User: The target is a tetratricopeptide repeat protein from an unclassified Pseudomonas, possibly a single domain of it.

Target sequence: MVCPHFSTAQNVWVYNDLGFYLAEGGRDELALKFYRGVEAVGKRTVLMLNIADSLWRLDRRDEAQRYYSQYRDAMSADGKAQKIPRRVVERSAIQGMKN

Starting minibinder: MSLTPEERILRRIGELIRRIHFILPFLSDEEADEVIDASAERMSKISGVPADFLARMLDNRYLEAYYEIKPFRDPDEFIEEVREYQRRARR

Modelled complex:
């Protein structure tokens, strides 16, 4: 049974917080499931970082690099380049790691 | 404003637990267990409330039948449950 009263769009903060709690507890696969639900209703800059970090920990580094690049680009476009964490700079710059 | 810093933390936790209660029925048992465990661990770290108590409050699949805890609708009810638990633990 699906509860029609609980809109993902109206409860984005809950899904994001649950994803973060799960990732903090080492449960990155489930964290991504919650993050994907939030992403489906709209992209958010902080969400890109959380997704990237979970993908990186799961050793899905090509996917992580793309989300780190999206985060870096969004922060730069918003004039916040100086607030970009060093790991984002390093991990978004891994172009051709498989090459 | 009338809430202590501790009570403000507990109120936020109760609000999140209430929202999680709407999500749990749509998860598999394994997924629900993971959500409960991770949430209880984090909530315990920020509040000082024991994680096992928080896990019981989070697990609305069994509140009345197994844990003898009534479901709550209001974060202020959660604060009172914590206070009652603390009173019993001292004796």
């Amino acid at each position: 049974m699906v509860c029609p009263h609980f809109s993902t769009a109206q409860n984005v903060w809950v899904y994001n917080d649950l994803g973060f709690y799960l990732a903090e507890g080492g449960r990155d696969e489930l964290a991504l499931k919650f993050y994907r639900g939030v992403e489906a209703v709209g992209k958010r800059t902080v969400l890109m970082l959380n997704i990237a970090d979970s993908l990186w920990r799961l050793d899905r580094r090509d996917e992580a690099q793309r989300y780190y690049s999206q985060y870096r680009d969004a922060m730069s476009a918003d004039g916040k380049a100086q607030k970009i964490p060093r790991r984002v700079v390093e991990r978004s710059a891994i172009q051709g790691m498989k090459n | 404003m009338s809430l202590t810093p501790e009570e403000r933390i507990l109120r936020r936790i109760g609000e999140l637990i209430r929202r999680i209660h709407f999500i749990l029925p749509f998860l598999s048992d394994e997924e629900a267990d993971e959500v409960i465990d991770a949430s209880a661990e984090r909530m315990s770290k920020i509040s000082g409330v024991p994680a096992d108590f928080l896990a019981r409050m989070l697990d609305n699949r069994y509140l009345e039948a197994y844990y003898e805890i009534k479901p709550f609708r209001d974060p202020d009810e959660f604060i009172e449950e914590v206070r009652e638990y603390q009173r019993r633990a001292r004796r």

Model: All structures and binding outcomes here are predictions from modelled complexes, not measurements.

User: The first step is S39F with R42I, in binder helix 2. S39 grazes target L18 and Y21, while R42 lies against Y21 and salt-bridges E24. Is binding tighter or looser?

Model: Looser, by prediction. F39 meets target L18, Y21 and L22, and I42 meets L22 and G25, but the binder shifts, losing a hydrogen bond from its R19 to target N11. The added bulk may displace it. The starting design remains the current lead.

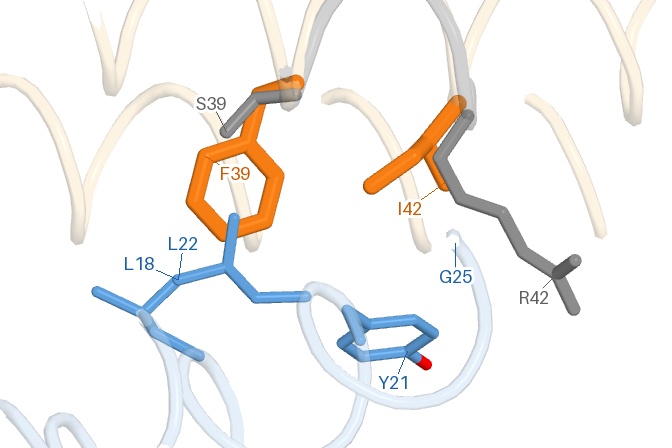
S39F and R42I by target L18, Y21 and L22, with the old binder laid onto the new pose (old side chains gray, new orange, target blue). These views use one predicted model apiece and draw its polar contacts as dashes; the text goes by what most predictions agree on, which may be fewer bonds.

User: What happens with F26R and E41W? Binder F26, in helix 1, covers target V2 and C3; E41, in helix 2, has no steady partner.

Model: Predicted binding is roughly unchanged, so neither is kept. R26 only brushes target C3 and W41 finds no partner, suggesting that the F26 contacts matter little.

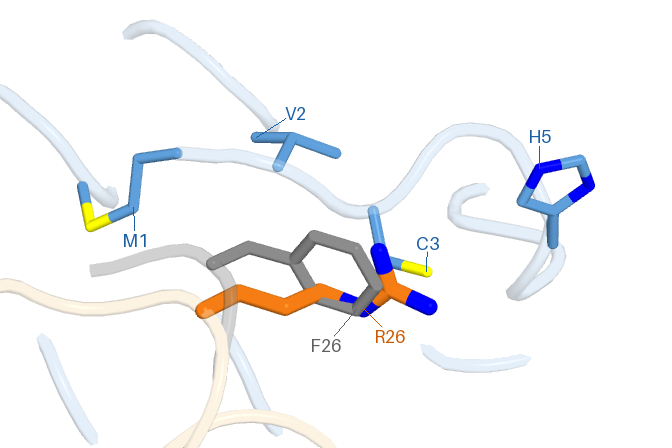
F26R near target V2 and C3.

User: Could E41D with R42D boost affinity? Binder E41 is free, and R42 engages target Y21 and E24.

Model: No, predicted binding drops sharply, and the model cannot place the binder reliably. Aspartate at 42 would face target E24 with like charge, a plausible cause.

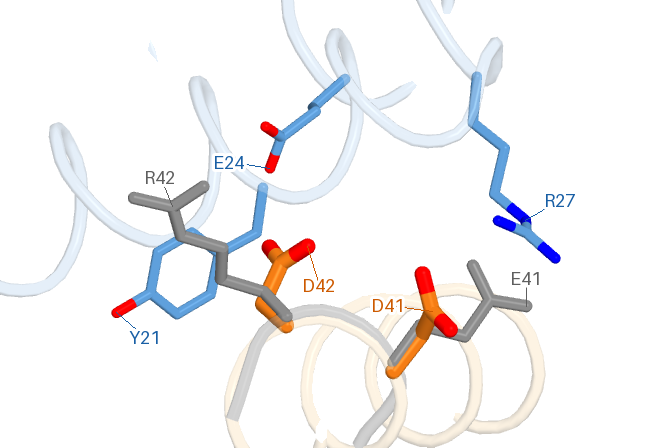
E41D and R42D laid onto the earlier pose, near target Y21 and E24.

User: Are F22L and S39K worth it? Binder F22, in helix 1, rests on target F6, and S39 skims L18 and Y21.

Model: Probably not; a steep fall is predicted, with no dependable complex. Losing the aromatic pairing or pushing a charge toward target L18 could each be responsible.

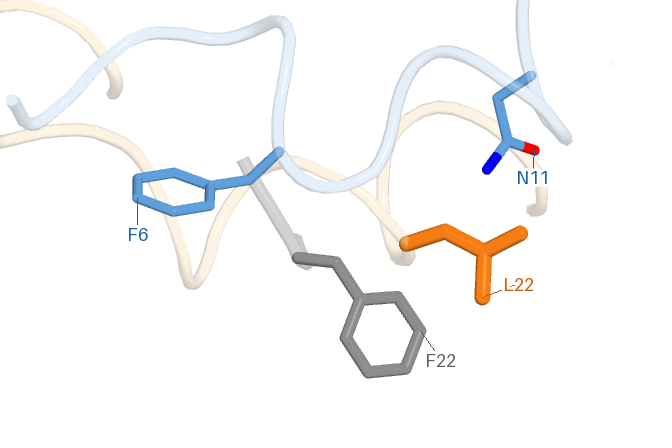
F22L near target F6 and N11.

User: Evaluate L16Y with F22M. Binder L16, in helix 1, nestles against target W13, V14 and Y21, and F22 against F6.

Model: A much worse binder in the model, with no settled position. Tyrosine may be too bulky among those target rings, though F22 also loses its ring.

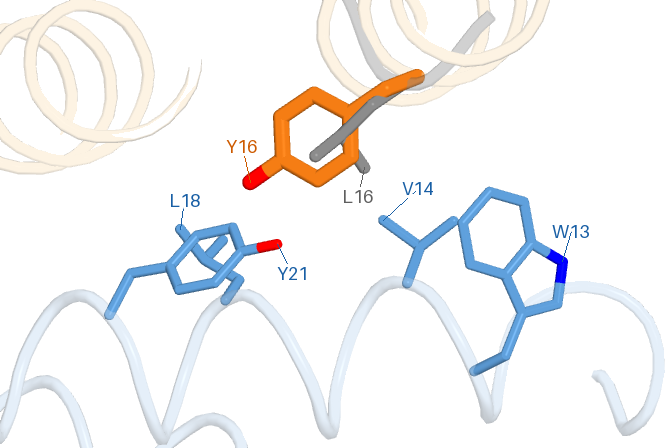
L16Y among target W13, V14, L18 and Y21.

User: What consequence do L16H and D37E have? Binder L16 contacts target W13, V14 and Y21; D37, in helix 2, just reaches R27.

Model: Predicted binding becomes far weaker, and the arrangement is uncertain. D37E is chemically mild, so I suspect the polar histidine ring in a largely hydrophobic spot.

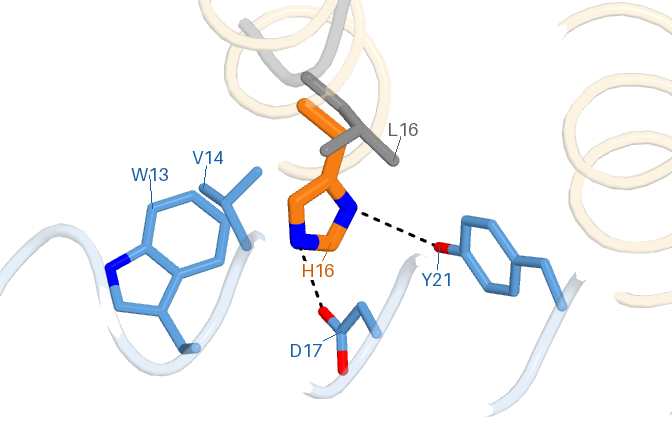
L16H near target W13, V14, D17 and Y21.

User: Is binding tighter or looser with E31I and E34R, in helix 2? Binder E31 touches target L30 and salt-bridges K33; E34 touches R27 and L30.

Model: Much looser, the model predicts, without a trustworthy placement. The pair removes the salt bridge and puts a positive charge beside target R27, probably spoiling the charge match.

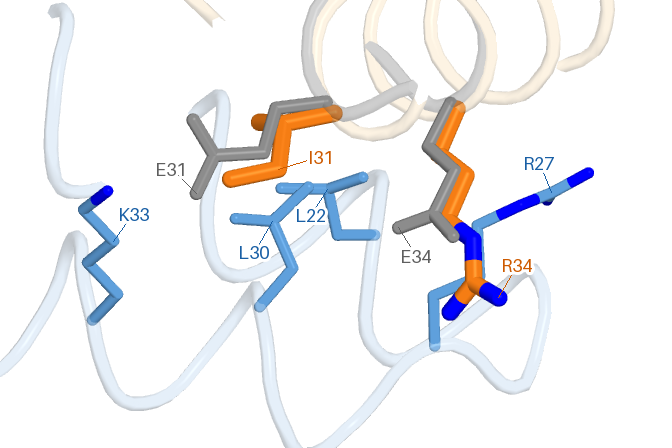
E31I and E34R laid onto the earlier pose, near target R27, L30 and K33.

User: What happens with F26L and E41R? Binder F26 lies on target V2 and C3, and E41 has no lasting contact.

Model: Little change is expected, so the current lead stands. L26 retains target V2 and R41 stays unpaired. Both positions look tolerant.

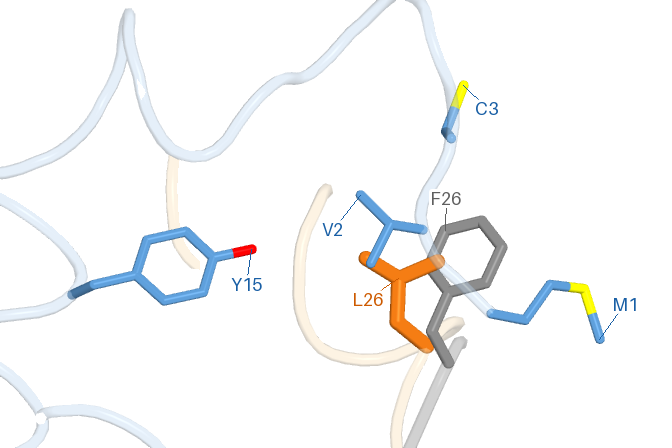
F26L near target V2 and C3.

User: Could L16M with F26D boost affinity? Binder L16 sits against target W13, V14 and Y21, and F26 against V2 and C3.

Model: Yes, stronger binding is predicted, and this becomes the current lead. M16 keeps those partners and adds target D17 and L18, while D26 has no stable contact. Flexible methionine probably fills the space better, though the substitutions are not tested apart.

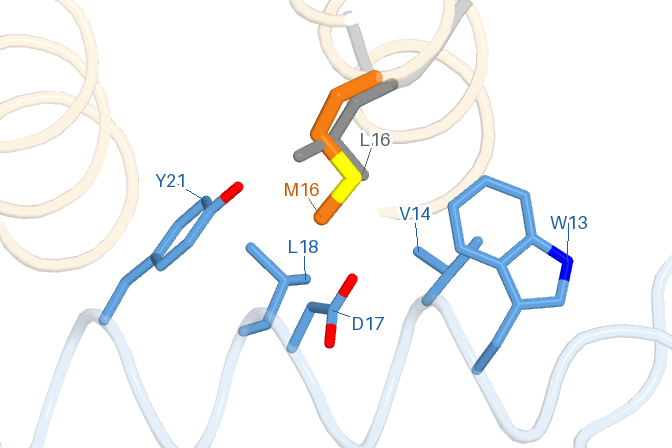
L16M among target W13, V14, D17, L18 and Y21.

User: Are I20Y and F22I worthwhile? In helix 1, binder I20 meets target L18 and F22 meets F6.

Model: Probably not; the predicted loss is large, and no convincing complex forms. Tyrosine may crowd target L18, while isoleucine gives up the ring against F6.

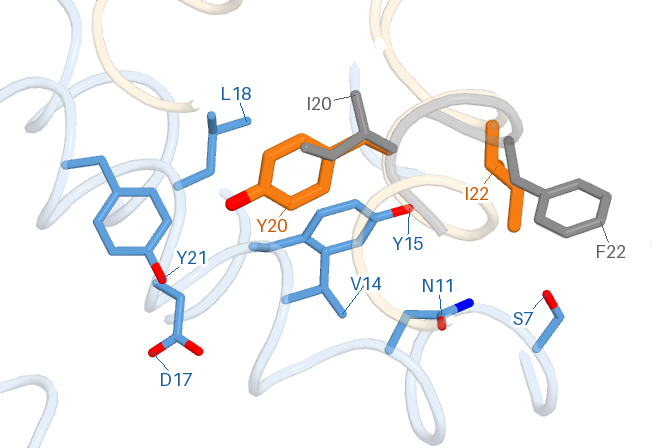
I20Y and F22I near target V14, Y15 and L18.

User: Evaluate F22W with V35F. Binder F22 contacts target F6; V35, in helix 2, fits against L22 and F34.

Model: A far worse binder by prediction, with its position unresolved. Both side chains grow, so overfilling is plausible at either site.

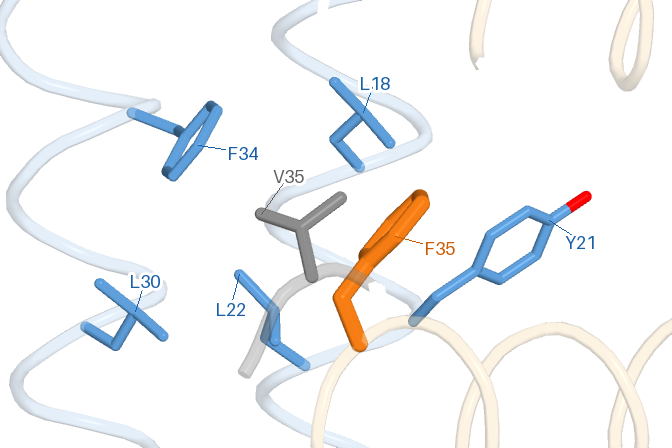
V35F near target L22, L30 and F34.

User: What follows from M16V and A38W? Binder M16 spans target W13, V14, D17, L18 and Y21; A38, in helix 2, lies close to L22 and R27.

Model: Computed binding becomes much weaker, with no reliable fit. Valine lacks methionine's reach, and tryptophan probably cannot squeeze into alanine's space.

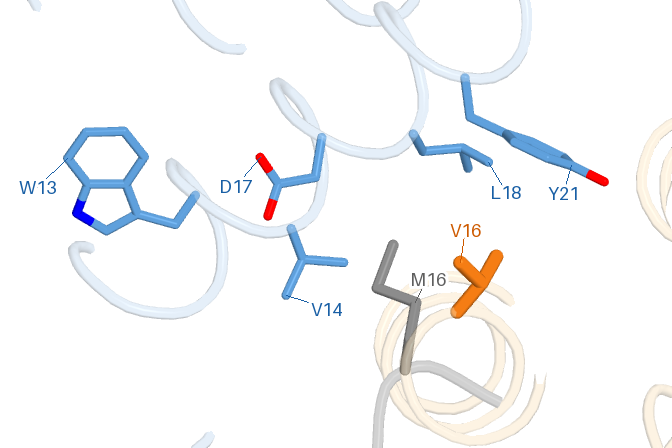
M16V near target W13, V14, D17, L18 and Y21.

User: Do E41R and R42F tighten or loosen binding? Binder E41 is unpaired, while R42 leans on target Y21 and salt-bridges E24.

Model: They tighten it in the model, giving a new current lead. F42 gives up the salt bridge but lies against target F20 and Y21. Aromatic packing is the likely gain, since R41 has no steady contact and appeared earlier in a neutral pair.

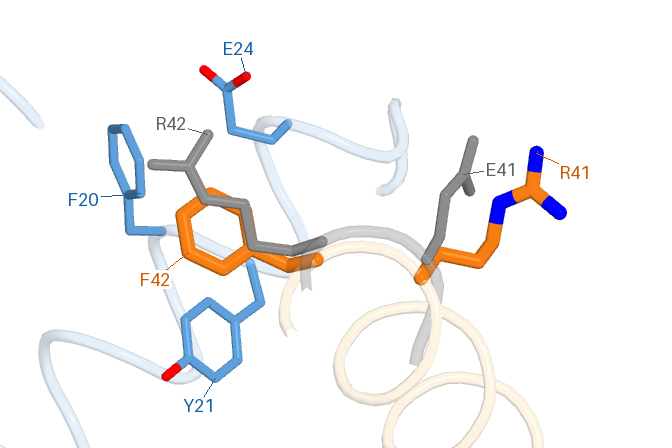
E41R and R42F near target F20, Y21 and E24.

User: What happens with R12H and R18V, in helix 1? Binder R12 touches target W13 and salt-bridges D17; R18 has no regular partner.

Model: Predicted binding improves, and both join the current lead. H12 only skims target W13, D17 and Y21, V18 stays unengaged, and binder M43 now reaches Y21. With a salt bridge lost, the contacts do not clearly explain the gain.

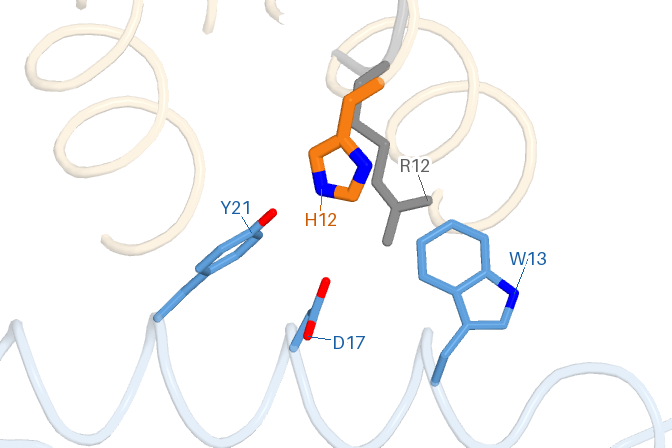
R12H near target W13, D17 and Y21.

User: Could R19I with I23M raise affinity? In helix 1, binder R19 lies along target F6, W13 and V14 and hydrogen-bonds to N11; I23 meets F6, Y15 and L18.

Model: No, a large reduction is predicted, and the binder's placement becomes doubtful. Isoleucine cannot supply that hydrogen bond, and methionine may fit poorly at 23.

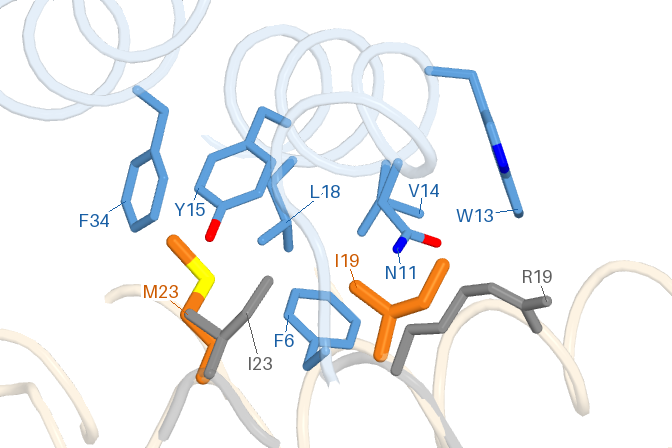
R19I and I23M laid onto the earlier pose, near target F6, N11, W13 and Y15.

User: Is R19L with D29P worth trying? Binder R19 contacts target F6, N11, W13 and V14; D29, in helix 2, has no steady contact.

Model: Probably not; binding is predicted to fall. L19 keeps target F6 and V14 but loses W13 and the N11 hydrogen bond, and P29 stays unpaired. Arginine's length and polar tip both seem useful.

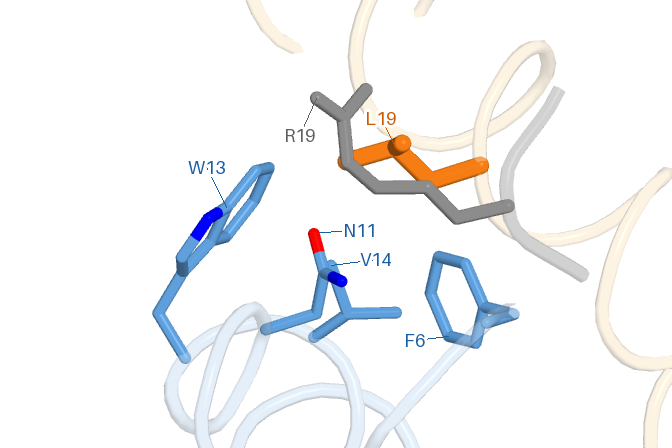
R19L near target F6, N11, W13 and V14.

User: Evaluate E15L with F22Y, in helix 1. Binder E15 brushes target W13, and F22 rests on F6.

Model: A worse binder, as modelled. L15 makes no lasting contact. Y22 keeps target F6, but binder I23 loses F6 and M43 loses Y21, so the added hydroxyl may disturb the seating.

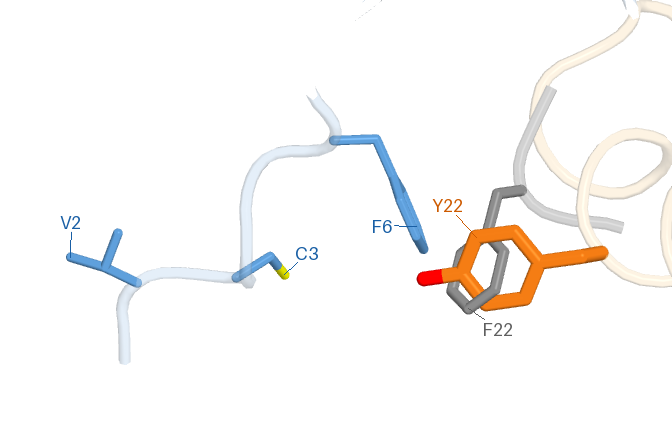
F22Y near target V2, C3 and F6.

User: What consequence do F22E and E31T have? Binder F22 touches target F6; E31 touches L30 and pairs with K33.

Model: Binding is expected to weaken. E22 only grazes target N11, and T31 meets F34, with the salt bridge gone. Binder R19 and I23 also lose target F6, and R19 its hydrogen bond, suggesting that F22 helps seat its neighbours.

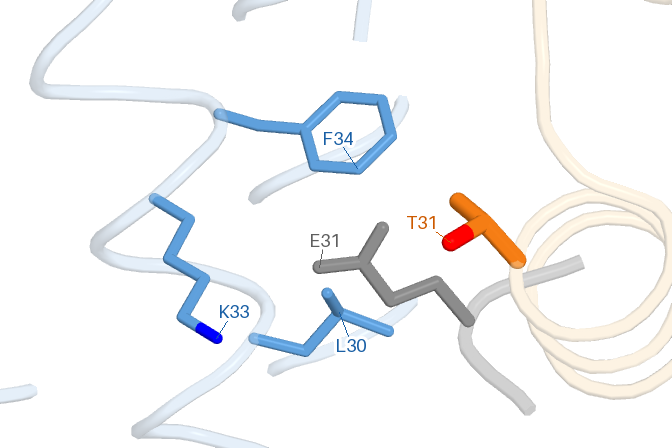
E31T near target L30, K33 and F34.

User: Is binding tighter or looser with E31D and F42T? Binder E31 contacts target L30 and salt-bridges K33; F42 covers F20, Y21 and E24.

Model: Looser, by prediction, so the current lead stays. D31 keeps target L30 but not the salt bridge, T42 keeps only Y21, and binder K45 loses its salt bridge to E24. Both replacements are probably too short.

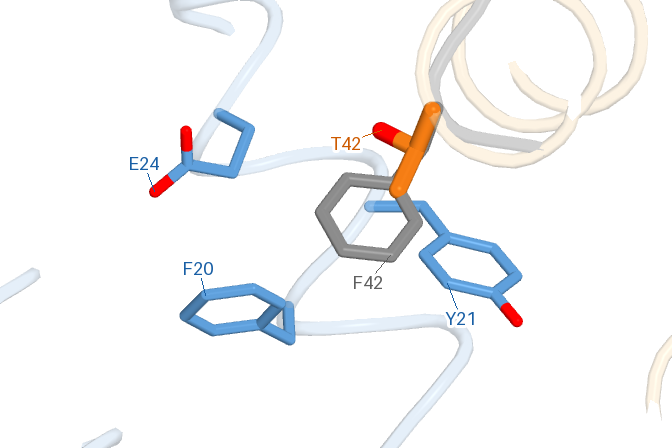
F42T near target F20, Y21 and E24.

User: Which design is best overall, and what does this target want?

Model: The best carries R12H, L16M, R18V, F26D, E41R and R42F. It is predicted to bind far better than the start, with a confidently modelled interface.

Final sequence: MSLTPEERILRHIGEMIVRIHFILPDLSDEEADEVIDASARFMSKISGVPADFLARMLDNRYLEAYYEIKPFRDPDEFIEEVREYQRRARR

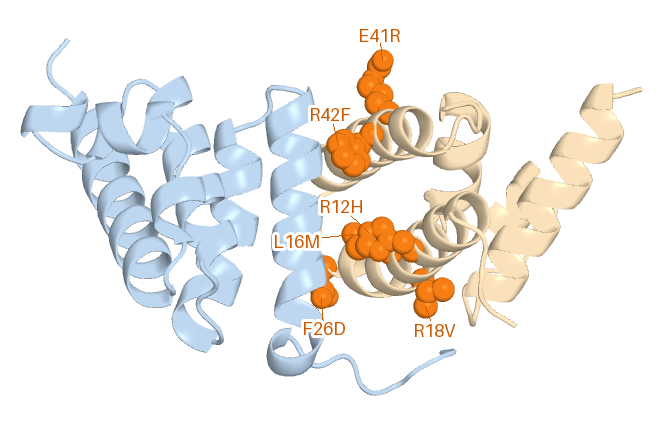
The final complex, with the target pale blue, the binder pale orange and the changed side chains as orange spheres.

The predictions favor two binder helices covering a hydrophobic, aromatic-rich face, though every substitution comes paired, so individual roles are inferred. In helix 1, they favor flexible methionine at 16 against target W13 through Y21, arginine at 19 to reach N11, phenylalanine at 22 against F6, and isoleucines at 20 and 23 against L18.

In helix 2, they favor small residues at 35, 38 and 39, and phenylalanine at 42 against target F20 and Y21. Charges complete the rim: binder E31, E34 and K45 pair with target K33, R27 and E24. Binder positions 26 and 41 appear permissive.

The predictions argue against rings or valine at 16, replacing R19 or F22, adding bulk at 20, 35, 38 or 39, shortening E31 or F42, and facing target E24 or R27 with a like charge.